# Nanobody edits against an Immunity protein 30 domain

The target was an Immunity protein 30 domain-containing protein from unclassified Oscillospiraceae.

Target sequence: MSLLWMEHEPEFLHLVDTAFDHCQKEQTSYFDALPKHVQRIIYRDTRYNIDFLYTAYVLNDDKIMKDYASWLLRLMKSVLKDNLPEKTEDYVFRHFEHIRQAISEVIPAEKQAALFALIDCAQAGIREGDAVFPYRKRSVFAL

Starting nanobody, numbered sequentially: DVQLQASGGGSVQAGGSLRLSCVASQNIFDFHSMGWYRQVPGSQRERVALIYDYFPVYAGSVEGRFTISRDNAKNSIYLQMNNLKPEDSAVYYCRARKYTQYWGQGTQVTVSS

Modelled complex:
Amino acid sequence: MSLLWMEHEPEFLHLVDTAFDHCQKEQTSYFDALPKHVQRIIYRDTRYNIDFLYTAYVLNDDKIMKDYASWLLRLMKSVLKDNLPEKTEDYVFRHFEHIRQAISEVIPAEKQAALFALIDCAQAGIREGDAVFPYRKRSVFAL
Amino acid sequence: DVQLQASGGGSVQAGGSLRLSCVASQNIFDFHSMGWYRQVPGSQRERVALIYDYFPVYAGSVEGRFTISRDNAKNSIYLQMNNLKPEDSAVYYCRARKYTQYWGQGTQVTVSS
Repeated sequence: MSLLWMEHEPEFLHLVDTAFDHCQKEQTSYFDALPKHVQRIIYRDTRYNIDFLYTAYVLNDDKIMKDYASWLLRLMKSVLKDNLPEKTEDYVFRHFEHIRQAISEVIPAEKQAALFALIDCAQAGIREGDAVFPYRKRSVFAL
Repeated sequence: DVQLQASGGGSVQAGGSLRLSCVASQNIFDFHSMGWYRQVPGSQRERVALIYDYFPVYAGSVEGRFTISRDNAKNSIYLQMNNLKPEDSAVYYCRARKYTQYWGQGTQVTVSS
């Protein structure tokens, strides 16, 4: 658990549960086909995604989110390899879409735009792969 | 390894009340959250209420009518369901979550007009 998150633990856990529920509902056959240990990793990684997202939000530092997303993609390629019916990049991208949906439902509206911008940074990094991707400051600093 | 025993379902007329109980086989302090989901045949399970320590959250369709609570000494959570409507009819499932989630056996709630 991040120290930056401790006073908001119920909100954090609620957001994690909401994002994970969306993942299961939208991808039931895909999720059920994964080995059990991978399913547990997906829940753990949902927690880490949201913890790093909130850390980047509090510190106003989208590089934290971009670096984390790059690391996550490499990890998921190692863990999932050819066990997915789709490219790992697409899977990880959609995982952030489930988090975006959960934010829209759970997080106060005034915080949503900044969090969405950080998700955009993560997703852009995932789609760019090997290329250095310059992000636009105004989308992160509009708070 | 974790067992959840749900009970308290039954049949009731619209406007009536029921209280669901869920007893865990281990100390519920160890879970990040516990709560209730419900399912009608042919649909996916939907969230009804969750409790994070002593902080409850509710689906909009039940807020103000349902109350979730926990009793750590009894390793239990409860769902007080008031002003029940026919659309509340479903199988209700207890869930406990840490890094692994656990589901109880469902308990049927049937609300007649």

All structures and binding outcomes were computed, and none was measured experimentally.

## Trial 1: T100D

The binder's T100, in CDR3, only grazed target R40. With aspartate there, computed binding went up sharply, and this design became the incumbent. D100 formed a salt bridge with R40 and touched target K36, so a negative charge probably suited this basic patch.

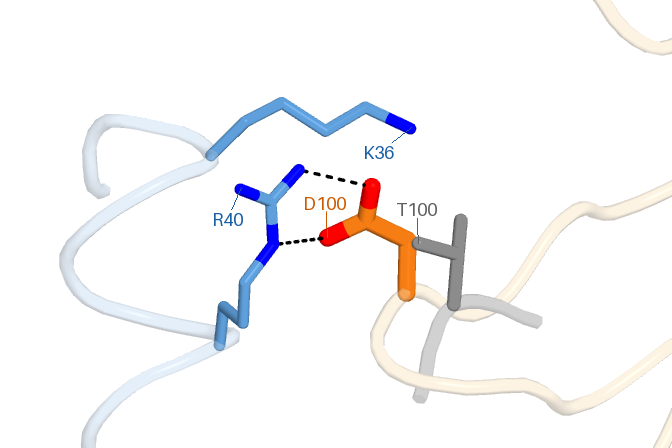
T100D beside target K36 and R40, with the old side chain gray, the new one orange and target residues blue. The close-ups each come from a single predicted structure, whose polar contacts are dashed; a bond that most other predictions lack is treated as absent in the text.

## Trial 2: Y52H

Y52, in CDR2, lay against target P10, L13, H14 and D17, hydrogen bonding to D17. The histidine variant ranked far lower and was discarded. H52 hydrogen bonded to H14 instead and left D17, which gained a salt bridge with binder R47. Binder S33 and Y37 lost their hydrogen bonds to target D17 and D21, and this wider disturbance may explain the drop.

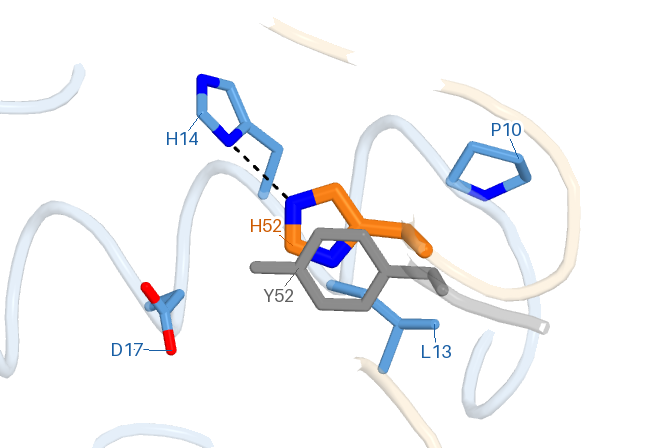
Y52H with target P10, L13, H14 and D17.

## Trial 3: Y99N and Y102W

In CDR3, Y99 rested against target R40, and Y102 brushed target K36. Computed binding went down, so neither edit was kept. N99 still touched R40, while W102 had no lasting contact. These small changes did not explain the decline.

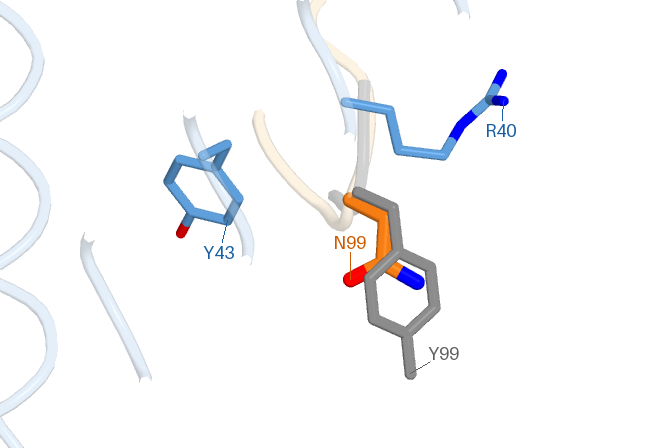
Y99N with target R40 and Y43.

## Trial 4: F55Y and D100T

F55, in CDR2, touched target P10, while D100 contacted target K36 and R40. The pair ranked lower than the incumbent, which stayed. Y55 still met P10, but T100 only skimmed R40, and binder Y99 lost contact with it. The missing salt bridge was a likely cause, given trial 1.

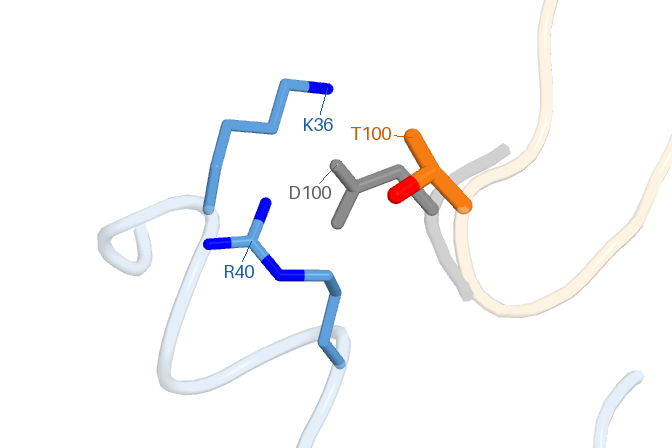
D100T with target K36 and R40.

## Trial 5: F55P and Y102S

These edits replaced two aromatic rings, one on target P10 and one just reaching target K36. Computed binding went down steeply, and both were dropped. Neither new residue held a target contact. Binder Y54 took over at P10 and R97 bridged to target D21, but binder R47 and Y52 lost contacts with D17. Proline, which restricts the backbone, may have reshaped CDR2.

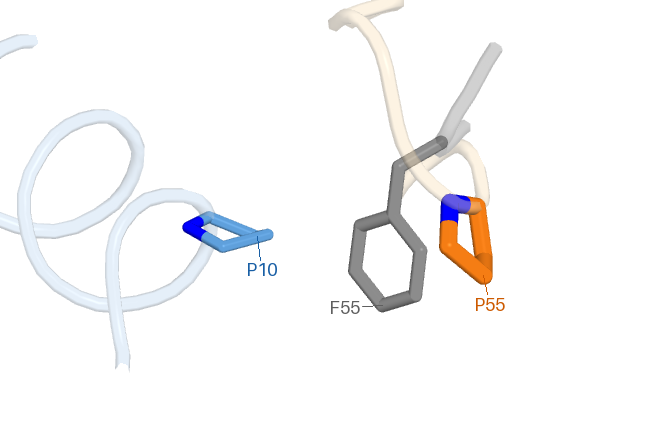
F55P with target P10.

## Trial 6: F55N and Y99H

The binder's F55 and Y99 sat against target P10 and R40, respectively. Their joint replacement ranked higher and became the incumbent. N55 and H99 kept the same partners, so the contacts neither explained the gain nor showed which edit produced it.

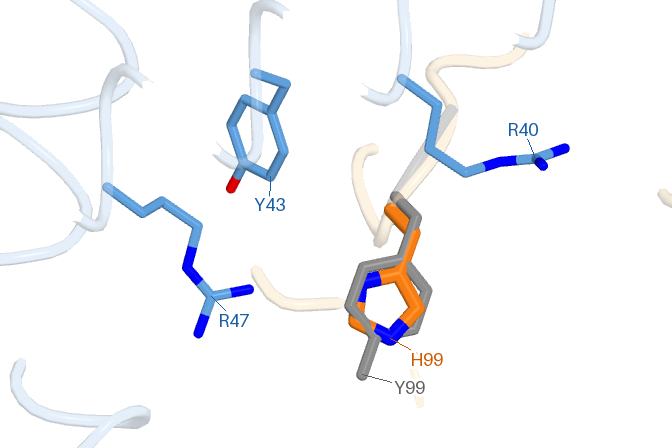
Y99H with target R40, Y43 and R47.

## Trial 7: R95Q and R97W

Both CDR3 arginines formed salt bridges with target D17, and R97 also lay against target F20 and Y43. Computed binding went down heavily, leaving the incumbent in place. The variant could not be positioned reliably on the target. Removing two positive charges probably left D17 poorly compensated.

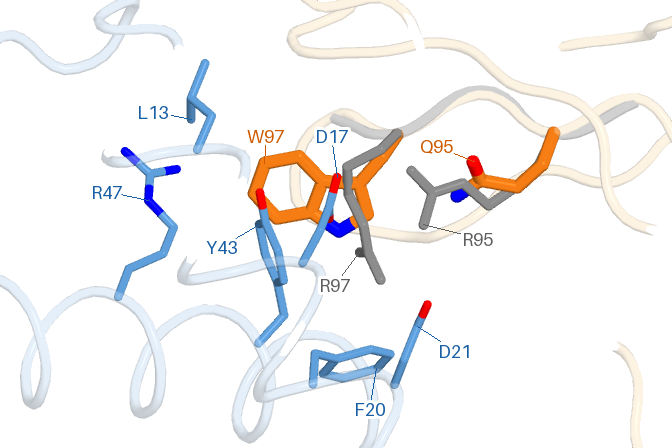
R95Q and R97W overlaid on the earlier design's pose, with target L13, D17, F20, D21, Y43 and R47.

## Trial 8: S33L and D100N

S33, in CDR1, hydrogen bonded to target D17, while D100 paired with target R40. This variant ranked far lower and was set aside. Its binding mode was uncertain. Leucine lacks serine's hydroxyl and asparagine lacks aspartate's charge, so either loss could have mattered.

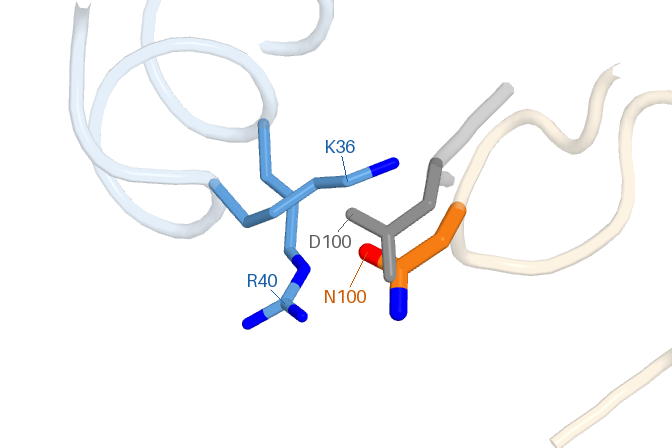
D100N overlaid on the earlier design's pose, with target K36 and R40.

## Trial 9: Y52K and V57A

Y52 spanned the target helix from P10 to D17, and V57, also in CDR2, touched target H14. A large drop in computed binding left the incumbent unchanged. No dependable pose emerged. Lysine may have suited the nonpolar P10 and L13 poorly, while alanine offered H14 less surface.

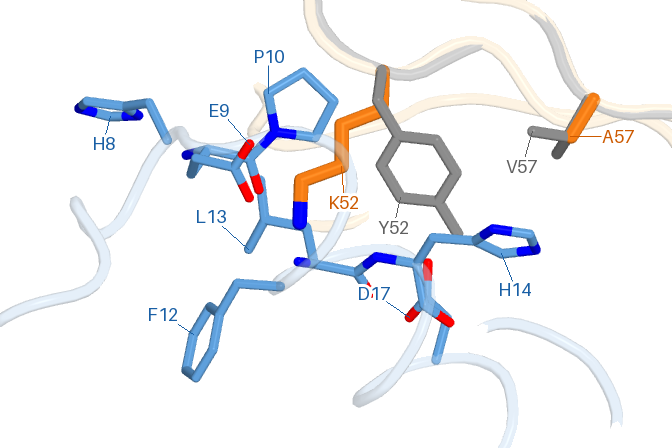
Y52K and V57A overlaid on the earlier design's pose, with target H8, E9, P10, F12, L13, H14 and D17.

## Trial 10: Y52H

This edit recurred in a binder now carrying N55 and H99, where Y52 still touched target P10, L13, H14 and D17. Computed binding was essentially unchanged, and the incumbent stayed. This time H52 kept the hydrogen bond to D17. Binder L50 gained contact with D17 and D100 added contact with target R40, while R97 lost its D17 salt bridge. The contrast with trial 2 suggested that histidine's effect depended on the surrounding sequence.

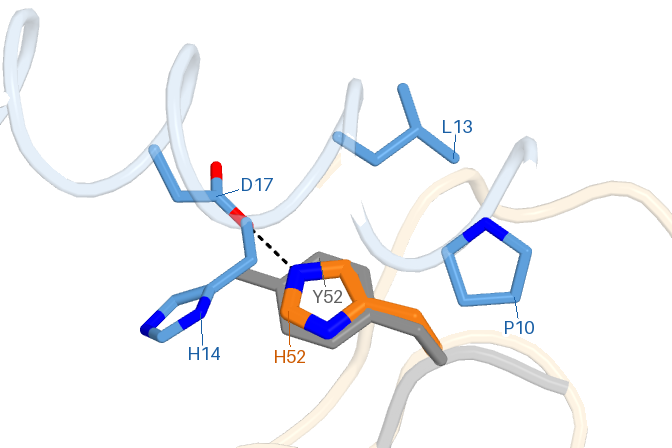
Y52H with target P10, L13, H14 and D17.

## Trial 11: H99Y and D100F

H99 touched target R40, and D100 formed a salt bridge with it. The double edit ranked far lower and was not retained. Y99 met R40, F100 lay against target K36 and R40, and binder H32 gained a hydrogen bond to target R47. These contacts apparently could not replace the charge pair, although reverting position 99 may also have contributed.

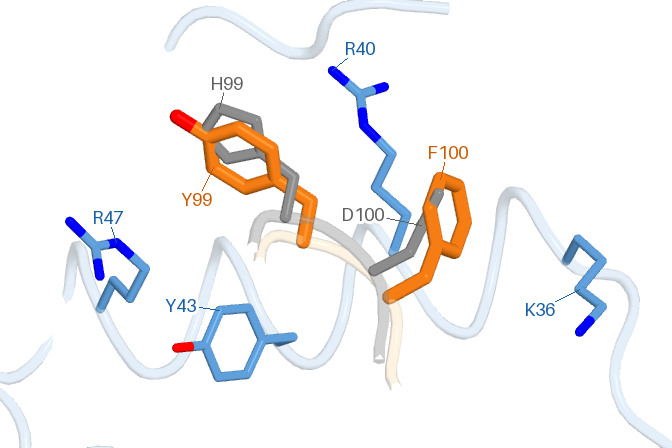
H99Y and D100F with target K36, R40, Y43 and R47.

## Trial 12: N55Y and D100T

N55 contacted target P10, while D100 paired with target R40. Computed binding went down, and the incumbent remained. Y55 touched P10 and T100 touched R40, but the salt bridge disappeared, as did binder H99's contact with R40. As in trial 4, the lost charge was a plausible cause.

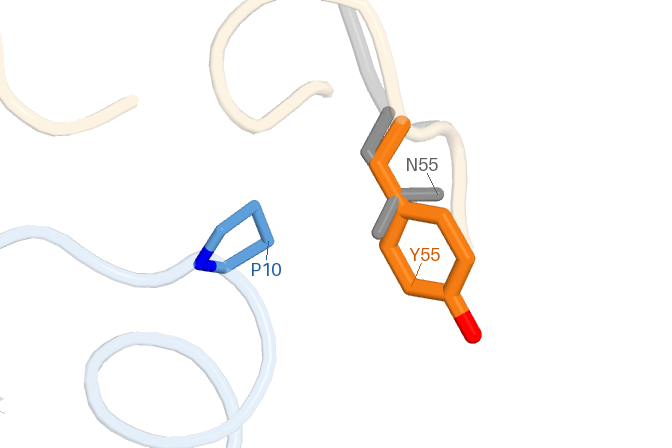
N55Y with target P10.

## Trial 13: V57S and D100F

V57 leaned on target H14, and D100 supplied the charge opposite target R40. The result ranked far below the incumbent and was discarded. Its placement was unreliable, but the edits removed both a nonpolar side chain and a salt bridge, and either could have been costly.

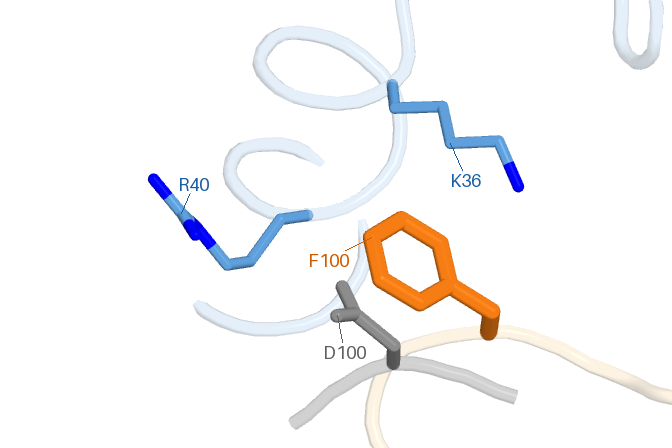
D100F overlaid on the earlier design's pose, with target K36 and R40.

## Trial 14: Y52V and K98T

Y52 covered target P10, L13 and H14 and hydrogen bonded to D17, while K98, in CDR3, grazed target Y43. Computed binding went up, making this variant the incumbent. V52 kept the first three contacts, and T98 remained marginal. Binder L50 reached D17, and framework R47 shifted its salt bridge from target D21 to D17, losing a backbone hydrogen bond. Binder Y37 also lost some contact with D21. The smaller valine may have allowed this rearrangement, but neither edit was tested alone.

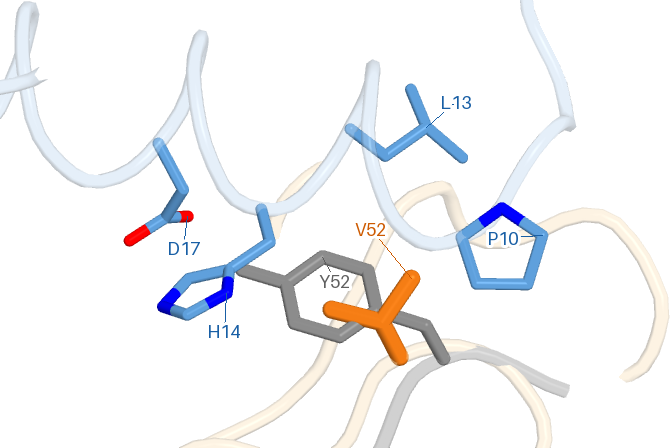
Y52V with target P10, L13, H14 and D17.

## Trial 15: S33P and D100E

S33 hydrogen bonded to target D17, and D100 bridged to target R40. With both replaced, the design ranked far lower and was dropped. No trustworthy pose was found. Glutamate preserved the charge, so proline's missing hydroxyl or rigid backbone was a plausible cause, though glutamate's extra length could also have mattered.

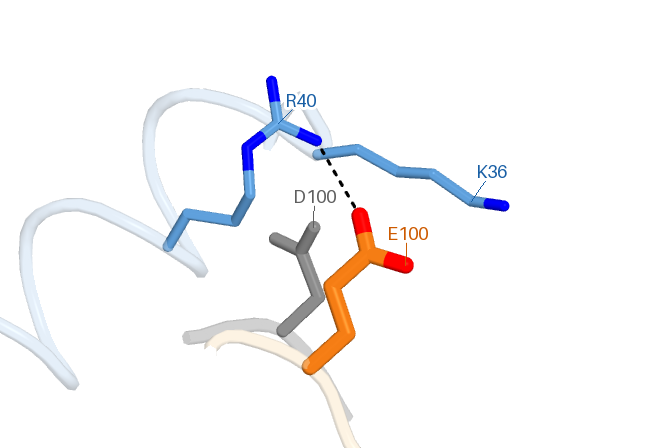
D100E overlaid on the earlier design's pose, with target K36 and R40.

## Final design and target preferences

The best design carried Y52V, F55N, K98T, Y99H and T100D. It ranked far higher than the start, with a confidently predicted interface.

Final sequence: DVQLQASGGGSVQAGGSLRLSCVASQNIFDFHSMGWYRQVPGSQRERVALIVDYNPVYAGSVEGRFTISRDNAKNSIYLQMNNLKPEDSAVYYCRARTHDQYWGQGTQVTVSS

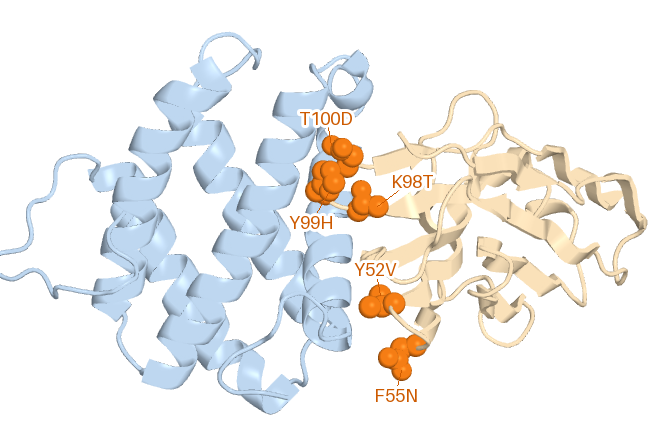
The final complex, with the target pale blue, the binder pale orange and side chains differing from the start as orange spheres.

The predictions favored aspartate at binder position 100, opposite target R40, with H99 alongside. Target D17 was served by the positive charges of binder R47 and R95 and the hydroxyl of S33. Compact nonpolar V52 and V57 suited the patch of target P10, L13 and H14, while binder R97 covered target F20 and Y43. Polar side chains at binder H32, Y37, Q44 and Q101 added hydrogen bonds, though these positions were never varied.

The predictions disfavored losing the charge at binder position 100, removing both R95 and R97, replacing S33 or V57, and introducing lysine at 52 or proline at 55. These cautions came largely from paired edits, so individual costs remained uncertain.